# Side-chain preferences of a minibinder against a bacterial gluconolactonase

The starting design is a helical minibinder of 69 residues, modelled against a bacterial gluconolactonase. All structures and binding effects here are computed rather than measured, and may be mistaken.

Target sequence: MFYDPVPRIQASVYARLPDELKWQGQDLNEWVAGQPQGNPPRSLLEGPSFGPDGLLYCVDVINGRILRVDARGEFEPLVQYDGWPNGLKFHRDGRIFIADYKHGIMQFDLERREVRPVLERYNIERFKGVNDLFFSQAGDLYFTDQGMTGWQDPTGRLFRLRPDGKLDCLLDCIPSPNGLVMDLDEHALYVAATRANAIWKVPLLRNGQVGKVGTFIQMSGGGGPDGLALDAKGGLCIAHVGLGAIWCMDPLGQPALRIQSPEGLHTTNLAFGGAAGRTLYITESSSASILRVELDVAGKPMYLPAPAAQAL

Starting binder sequence: IDPEQMLQIFQTQALEDARREGRSPEETEAEIRQFGQMMFGDAANDDFMDFFLRNSGFERKYEERQARS

Here is the predicted structure of the unmutated complex.
């Protein structure tokens, strides 16, 4: 691949997870039992999504936590449970769904502060490690089953769960499937194949079957693509872990902008938000930070309920 | 996030803690191995973790951080 150099801009820090909300040696797991005093806190932020309340939700994978970030950038823990939440998305009816690497698809009940399983198996087989999820405007839930897959075992999967409960395995040949979004018309999925260092385009036929799958964007270096977001013009924004970068592509998949982290190199995921939808929020997991940057374009509308307080 | 990148993020945090607190390389390595076993179970066996630590440059990164102290 050969393209002209693209403009570079730098994100700024929006929020930092405070140390009291990190793992601090309390633990019900064997690995932390008896750790010496002075063990600094650990965390791994992922799964940023805006709720109907206009606030940013995210997860802390290693602490099994769901978090909410208020307008001042302050974190509130909503629940902690025995799981490894990695993706978080709202359903239009207000339900919150979690891609959980340990369990599968989970649902978070905000009022009860409880997490319960929705889907842990495909037929009799457990998932390998569910990574991320995406609701179409039709209400179909797409999610990736990543596990320890890579080119040595390229058996990562892409699933669709329909509103009536029908579960389809759309692909079973992906080396480390990760973030996913649909294009503007929702006729295809973009899927990050982390260990191919590429974005695959997965066309959906009218009968709901998968068309010809191909590499849409070939990347190089870093740890491969992680989270994805689409802008309102059809441009794909890609979290490139290990480079501390977000790549913003044009609608044809050509690089248009590089956003640089001012913190660590582990830019894992992203979500559009802010009053005009033009602010890109980025999880940087090495520093436990949420970064942000203003863009000239808003994000693609997500599967959210109408805002209750939008009468201005 | 990819499982090996989870390990790399945890390793980065553990190495910085080792620098600040004077933790030994053996204590730091044991912490990383324990994390791998917790998250990935049998897939994070001794052979896998030996490869990860070598390929990620654990020893070199430990020494580089200690030299900054």
């Amino acid at each position: 691949m050969f393209y002209d150099p693209v403009p570079r801009i730098q994100a700024s820090v929006y929020a930092r997870l405070p140390d009291e909300l990190k793992w601090q040696g309390q633990d019900l797991n064997e690995w932390v039992a008896g750790q010496p005093q002075g063990n600094p806190p650990r965390s791994l932020l992922e799964g940023p999504s805006f709720g109907p309340d206009g606030l940013l939700y995210c997860v802390d994978v290693i602490n099994g936590r769901i978090l909410r970030v208020d307008a001042r950038g302050e974190f509130e823990p909503l629940v902690q449970y025995d799981g490894w939440p990695n993706g978080l998305k709202f359903h239009r009816d207000g339900r919150i769904f979690i891609a959980d690497y340990k369990h599968g698809i989970m649902q978070f009940d905000l009022e009860r502060r409880e997490v319960r399983p929705v889907l842990e198996r495909y037929n009799i087989e457990r998932f390998k490690g569910v990574n991320d999820l995406f609701f179409s405007q039709a209400g179909d839930l797409y999610f990736t089953d990543q596990g320890m897959t890579g080119w040595q075992d390229p058996t990562g999967r892409l699933f669709r769960l329909r509103p009536d409960g029908k579960l389809d395995c759309l692909l079973d040949c992906i080396p480390s499937p990760n973030g996913l979004v649909m294009d503007l018309d929702e006729h295809a999925l973009y899927v990050a194949a982390t260990r191919a260092n590429a974005i695959w385009k997965v066309p959906l036929l009218r009968n709901g079957q998968v068309g010809k799958v191909g590499t849409f964007i070939q990347m190089s270096g870093g740890g491969g693509p992680d989270g994805l977001a689409l802008d309102a013009k059809g441009g794909l924004c890609i979290a490139h872990v290990g480079l501390g970068a977000i790549w913003c592509m044009d609608p044809l998949g050509q690089p248009a902008l590089r956003i640089q982290s001012p913190e660590g190199l582990h830019t894992t995921n992203l979500a559009f938000g802010g009053a005009a939808g033009r602010t890109l929020y980025i999880t940087e997991s090495s520093s436990a930070s949420i970064l942000r940057v203003e863009l000239d374009v808003a994000g693609k509308p997500m599967y959210l309920p109408a805002p209750a307080a939008q009468a201005l | 996030i990819d499982p090996e990148q989870m390990l790399q993020i945890f390793q980065t945090q553990a190495l910085e803690d080792a620098r600040r607190e004077g933790r030994s390389p053996e204590e730091t390595e044991a912490e990383i191995r324990q994390f791998g076993q917790m998250m990935f179970g049998d897939a994070a066996n001794d052979d896998f973790m030996d490869f990860f630590l070598r390929n990620s440059g654990f020893e070199r990164k430990y020494e580089e951080r200690q030299a900054r102290s």

The binder's N-terminal I1 sits against target L44, E46 and T268, while binder D2 and E4 form salt bridges with target R195. Helix 1 runs past target V241 and H266 toward target R42, which pairs with binder D17 and E31. Helix 2 lays mostly nonpolar side chains across target W31, I62, W84, Y101 and M148.

## Helices 1 and 2 and their flanks

Round 1 combines Q5→Y and E31→Q. Against the target, this variant is predicted to perform worse than the running best, here the starting design. Beforehand, binder Q5 rests against target G223 and V241, and binder E31 pairs with target R42. The variant cannot be placed reliably, so its contacts are unknown. Either the bulk of tyrosine or the loss of negative charge could be responsible.

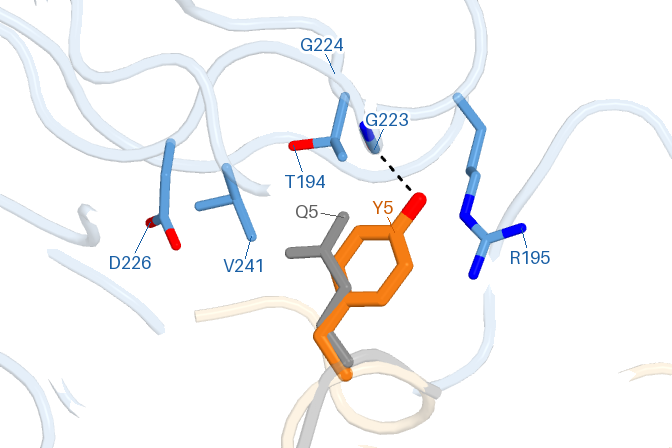
Q5→Y is shown near target R195, G223 and V241, with the old side chain gray, the new one orange and target residues blue. Each close-up shows one of several predicted models, with close polar atoms joined by dashes; the discussion ignores those that don't recur across predictions.

Round 2 makes the swaps P3→Y, M6→W, T12→Q and M38→L. The variant is predicted to bind less avidly than the running best. In the starting design, binder P3 meets target Y101 and M148, and binder M6, T12 and M38 meet target L44, H266 (faintly) and W31, respectively. No dependable binding geometry emerges after the swaps. Large rings at positions 3 and 6 may crowd the start of helix 1, but the effects cannot be separated.

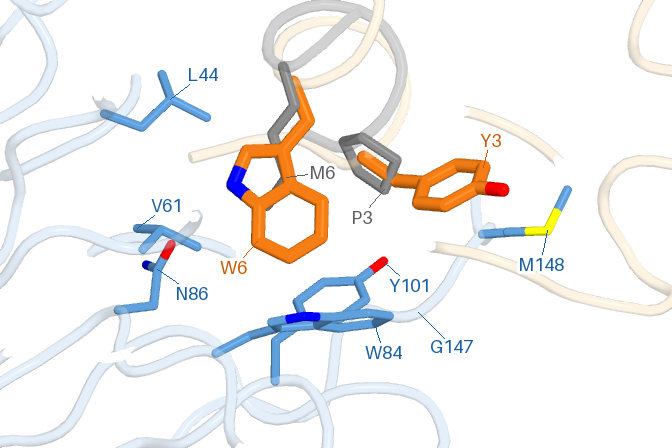
P3→Y and M6→W are shown with target L44, W84, Y101 and M148.

Round 3 tests M38→R alone, in helix 2. The variant shows better predicted binding and becomes the running best. Both methionine and arginine lie against target W31, so the contacts do not explain the gain. Arginine may suit this spot because it keeps a long aliphatic stem and adds a cation that can interact with an indole ring.

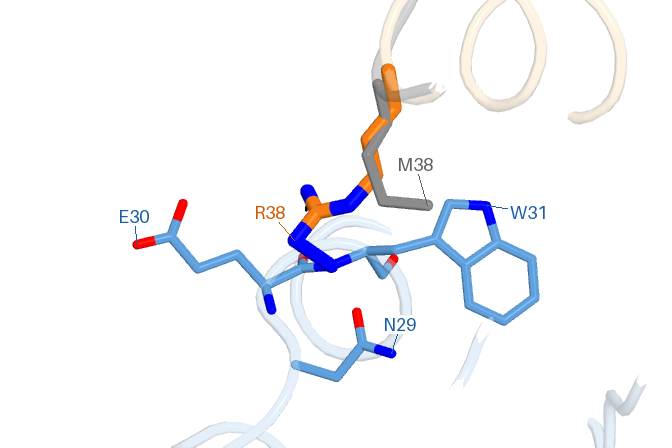
M38→R is shown beside target N29, E30 and W31.

Round 4 pairs Q8→D in helix 1 with F48→H in helix 3. The change is predicted to help binding, and both swaps are carried forward. Binder Q8 only grazes target H266, whereas D8 forms a hydrogen bond with it. Binder H48 gives up the contact that F48 makes with target M148. The short carboxylate meeting a histidine is the more plausible benefit, although this round does not isolate it.

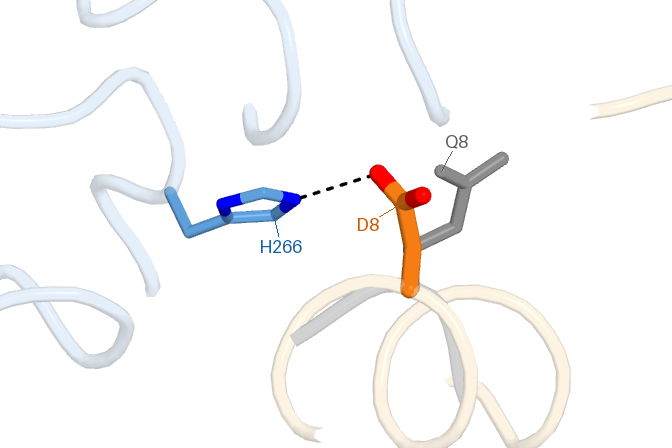
Q8→D is shown next to target H266.

## The surface around target R42

Round 5 introduces A14→Y, D17→Y, F35→L and M39→I. In the prediction, this variant performs far worse against the target than the running best. Before the swaps, binder A14 lies just within reach of target R42, and binder D17 forms a salt bridge with it. Binder F35 contacts target W31 and I62, and binder M39 contacts target W84. The variant's placement is uncertain. Lost charge pairing, crowding by the tyrosines and a reshaped nonpolar face could each contribute.

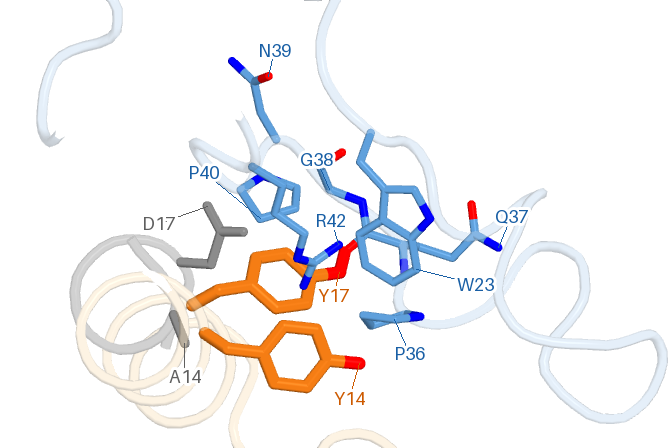
D17→Y and A14→Y are shown with target N39, P40 and R42.

Round 6 makes the single swap E31→N in helix 2. The variant is expected to bind far less avidly than the running best. The salt bridge to target R42 disappears, and the shorter, neutral asparagine only brushes target N39. Binder F10 and Q13 also lose their packing against that arginine, with F10 leaving target W31 as well and meeting target P41. This suggests that the glutamate helps organize the surrounding interface in addition to pairing charges.

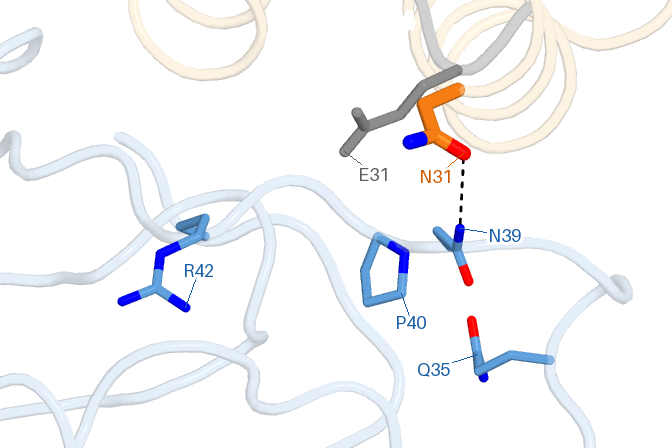
E31→N is shown with target Q35, N39, P40 and R42.

Round 7 combines Q13→N in helix 1 with R23→Y in the following loop. The variant shows poorer computed binding and is set aside. Binder N13 still touches target R42 but lacks the hydrogen bonds that Q13 makes to the backbone of target S43 and S285, perhaps because it is one methylene shorter. Binder position 23 shifts from target Q37 to target Q35, which loses its hydrogen bond with binder Q34. Either swap could account for the decline.

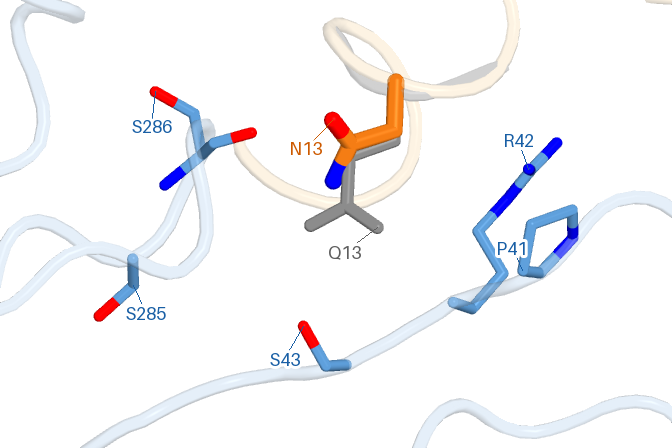
Q13→N is shown with target R42, S43 and S285.

## The tryptophan patch and target M148

Round 8 tests F10→Y with R38→F. The change is expected to help binding, and the variant becomes the running best. Binder position 10 keeps its contact with target R42 and trades target W31 for W23. Binder R38, which before the swap lies against target W31 and hydrogen-bonds to the backbone of target E30, gives way to a ring touching target W23 and W84. Binder M39 also gains contact with target I62. Aromatic packing may outweigh the lost hydrogen bonding, but neither swap can be credited alone.

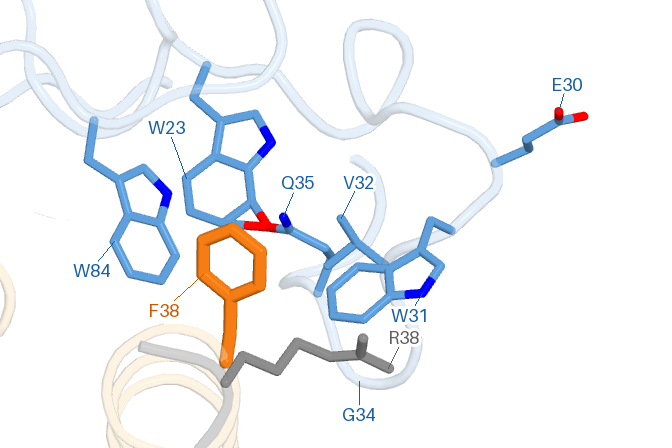
R38→F is shown with target W23, E30, W31 and W84.

Round 9 applies H48→F, restoring the starting residue. Against the target, the variant is predicted to perform on par with the running best, so H48 stays. Binder F48 regains contact with target M148, and binder Y10 and F38 reach target W31, while binder M39 loses target I62. Packing from position 48 thus appears dispensable. This points indirectly to Q8→D as the useful swap in round 4.

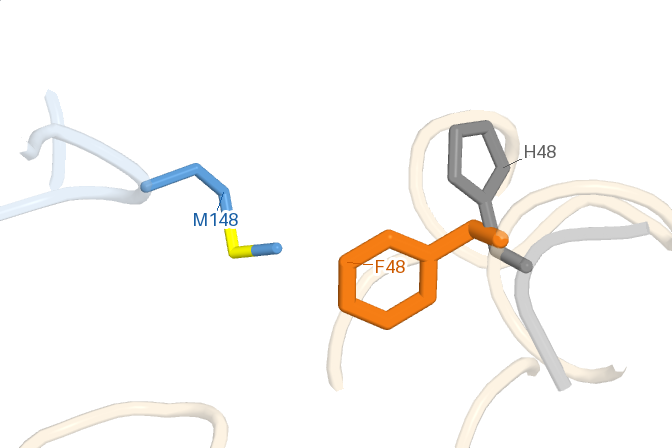
H48→F is shown beside target M148.

## The N-terminal site and adjoining helices

Round 10 brings together I1→P, D17→E, F38→R and N55→E. The variant is predicted to bind more avidly than the running best, and all four swaps are carried forward. Binder P1 nestles against target L44, E46 and T268, without the backbone hydrogen bonds that I1 makes to target E46 and N86. The longer binder E17 keeps the salt bridge to target R42 and adds packing against target P40 and R42. Binder R38 only skims target L28 and W84, binder E55 makes no lasting contact, and binder E4 loses its salt bridge to target R195. A more rigid terminus or the extra reach at position 17 could explain the net gain.

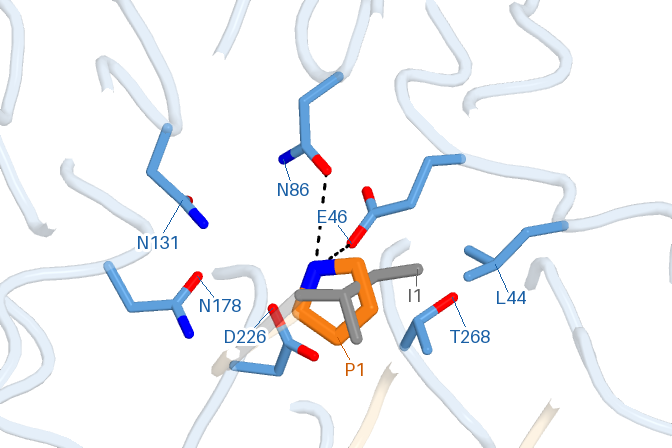
I1→P is shown among target L44, E46, N86 and T268.

Round 11 pairs P1→I with K61→R in helix 4. The variant shows poorer predicted binding than the running best. Binder I1 recovers backbone hydrogen bonds to target E46 and N86 but loses touch with target T268, and binder E4 again pairs with target R195. Neither lysine nor arginine at position 61 engages the target consistently, so removal of the proline is the likelier cause.

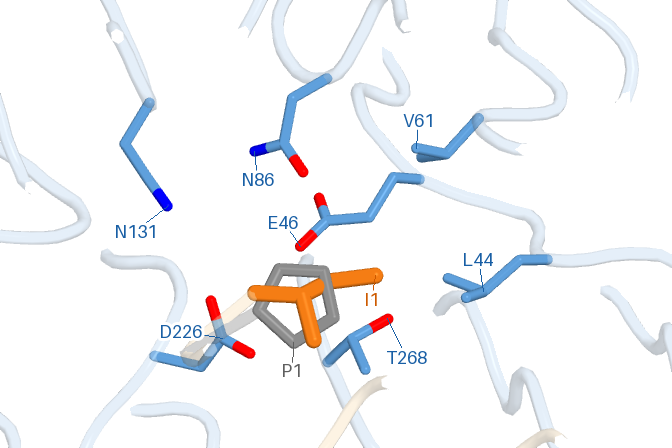
P1→I is shown with target L44, E46, N86 and T268.

Round 12 tests P1→L alone. The change is computed to hurt binding, and proline is retained. The leucine backbone hydrogen-bonds to target E46, N131, N178 and D226, and the salt bridge between binder E4 and target R195 returns. However, position 1 loses contact with target L44, and binder E17 loses its salt bridge to target R42. This single swap supports a preference for proline, possibly because its ring restrains the terminus. Extra hydrogen bonds may bring little when the polar groups involved must first shed water.

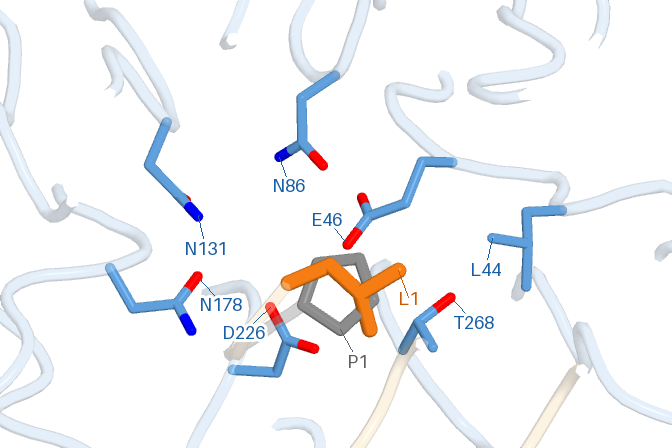
P1→L is shown with target L44, E46, N131, N178 and D226.

Round 13 combines Q5→Y and M39→R. Against the target, the modelled variant performs far worse than the running best. Beforehand, binder Q5 fits against target G223 and V241, and binder M39 against target W84. The new contacts cannot be assigned with confidence. Tyrosine at position 5 also accompanies the decline in round 1, which hints at limited room, but it is never tested alone. Placing a charge in the nonpolar face of helix 2 may also be costly.

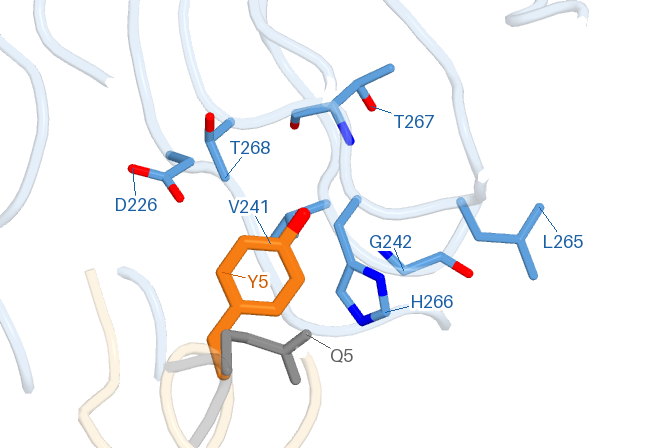
Q5→Y is shown near target D226, V241 and H266, with the variant superimposed on the earlier design's pose.

Round 14 makes the swaps P1→I and T12→S. The variant is expected to bind far less avidly than the running best. Binder I1 preserves proline's packing partners and adds backbone hydrogen bonds to target E46, N86, N131 and D226, so its contacts do not explain the loss. Binder T12 rests against target S286, which the smaller serine scarcely reaches. The steeper decline than in round 11 suggests a role for threonine's methyl group, although that swap is not isolated.

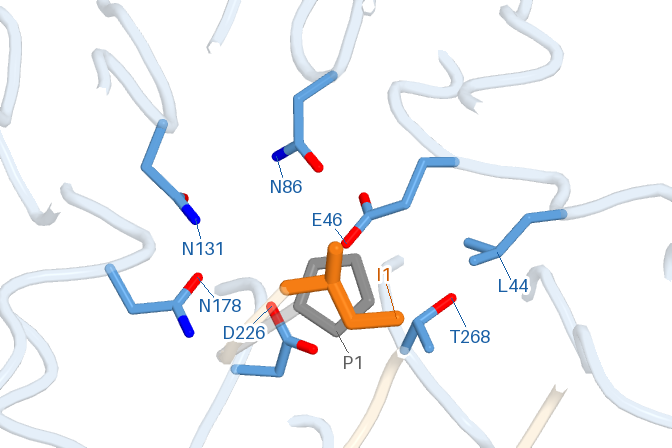
P1→I is shown among target L44, E46, N86, N131, D226 and T268.

## The interface as a whole

The best design overall is the round 10 variant, which is predicted to bind far better than the starting design and has a confidently modelled interface. It carries I1→P, Q8→D, F10→Y, D17→E, M38→R, F48→H and N55→E.

Final binder sequence: PDPEQMLDIYQTQALEEARREGRSPEETEAEIRQFGQRMFGDAANDDHMDFFLRESGFERKYEERQARS

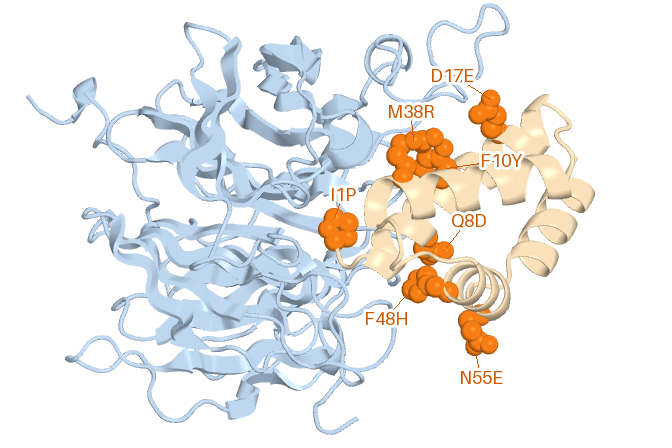
The final complex is shown with the target pale blue, the binder pale orange and the side chains that differ from the start as orange spheres.

The predictions favor a binder that meets target R42 with acidic side chains at positions 17 and 31, supported by glutamine at 13 and an aromatic ring at 10. The evidence is most direct for binder E31. At position 1 they favor proline over leucine and probably isoleucine, even though those residues make more hydrogen bonds. Nearby, the favored design pairs binder D2 with target R195, binder D8 with target H266 and binder T12 with target S286.

Nonpolar side chains carry much of the remaining modelled interface: binder M6 and I9 cover target L44, and binder F35, M39 and F40 cover target I62, W84, Y101 and M148. Position 38 accommodates arginine or phenylalanine, and position 48 appears indifferent between histidine and phenylalanine. The predictions argue against neutralizing binder E31 or replacing P1. More tentatively, since these swaps occur only in combinations, they disfavor large rings at positions 3, 5, 6, 14 and 17, shorter side chains at 12 and 13, and arginine at 39.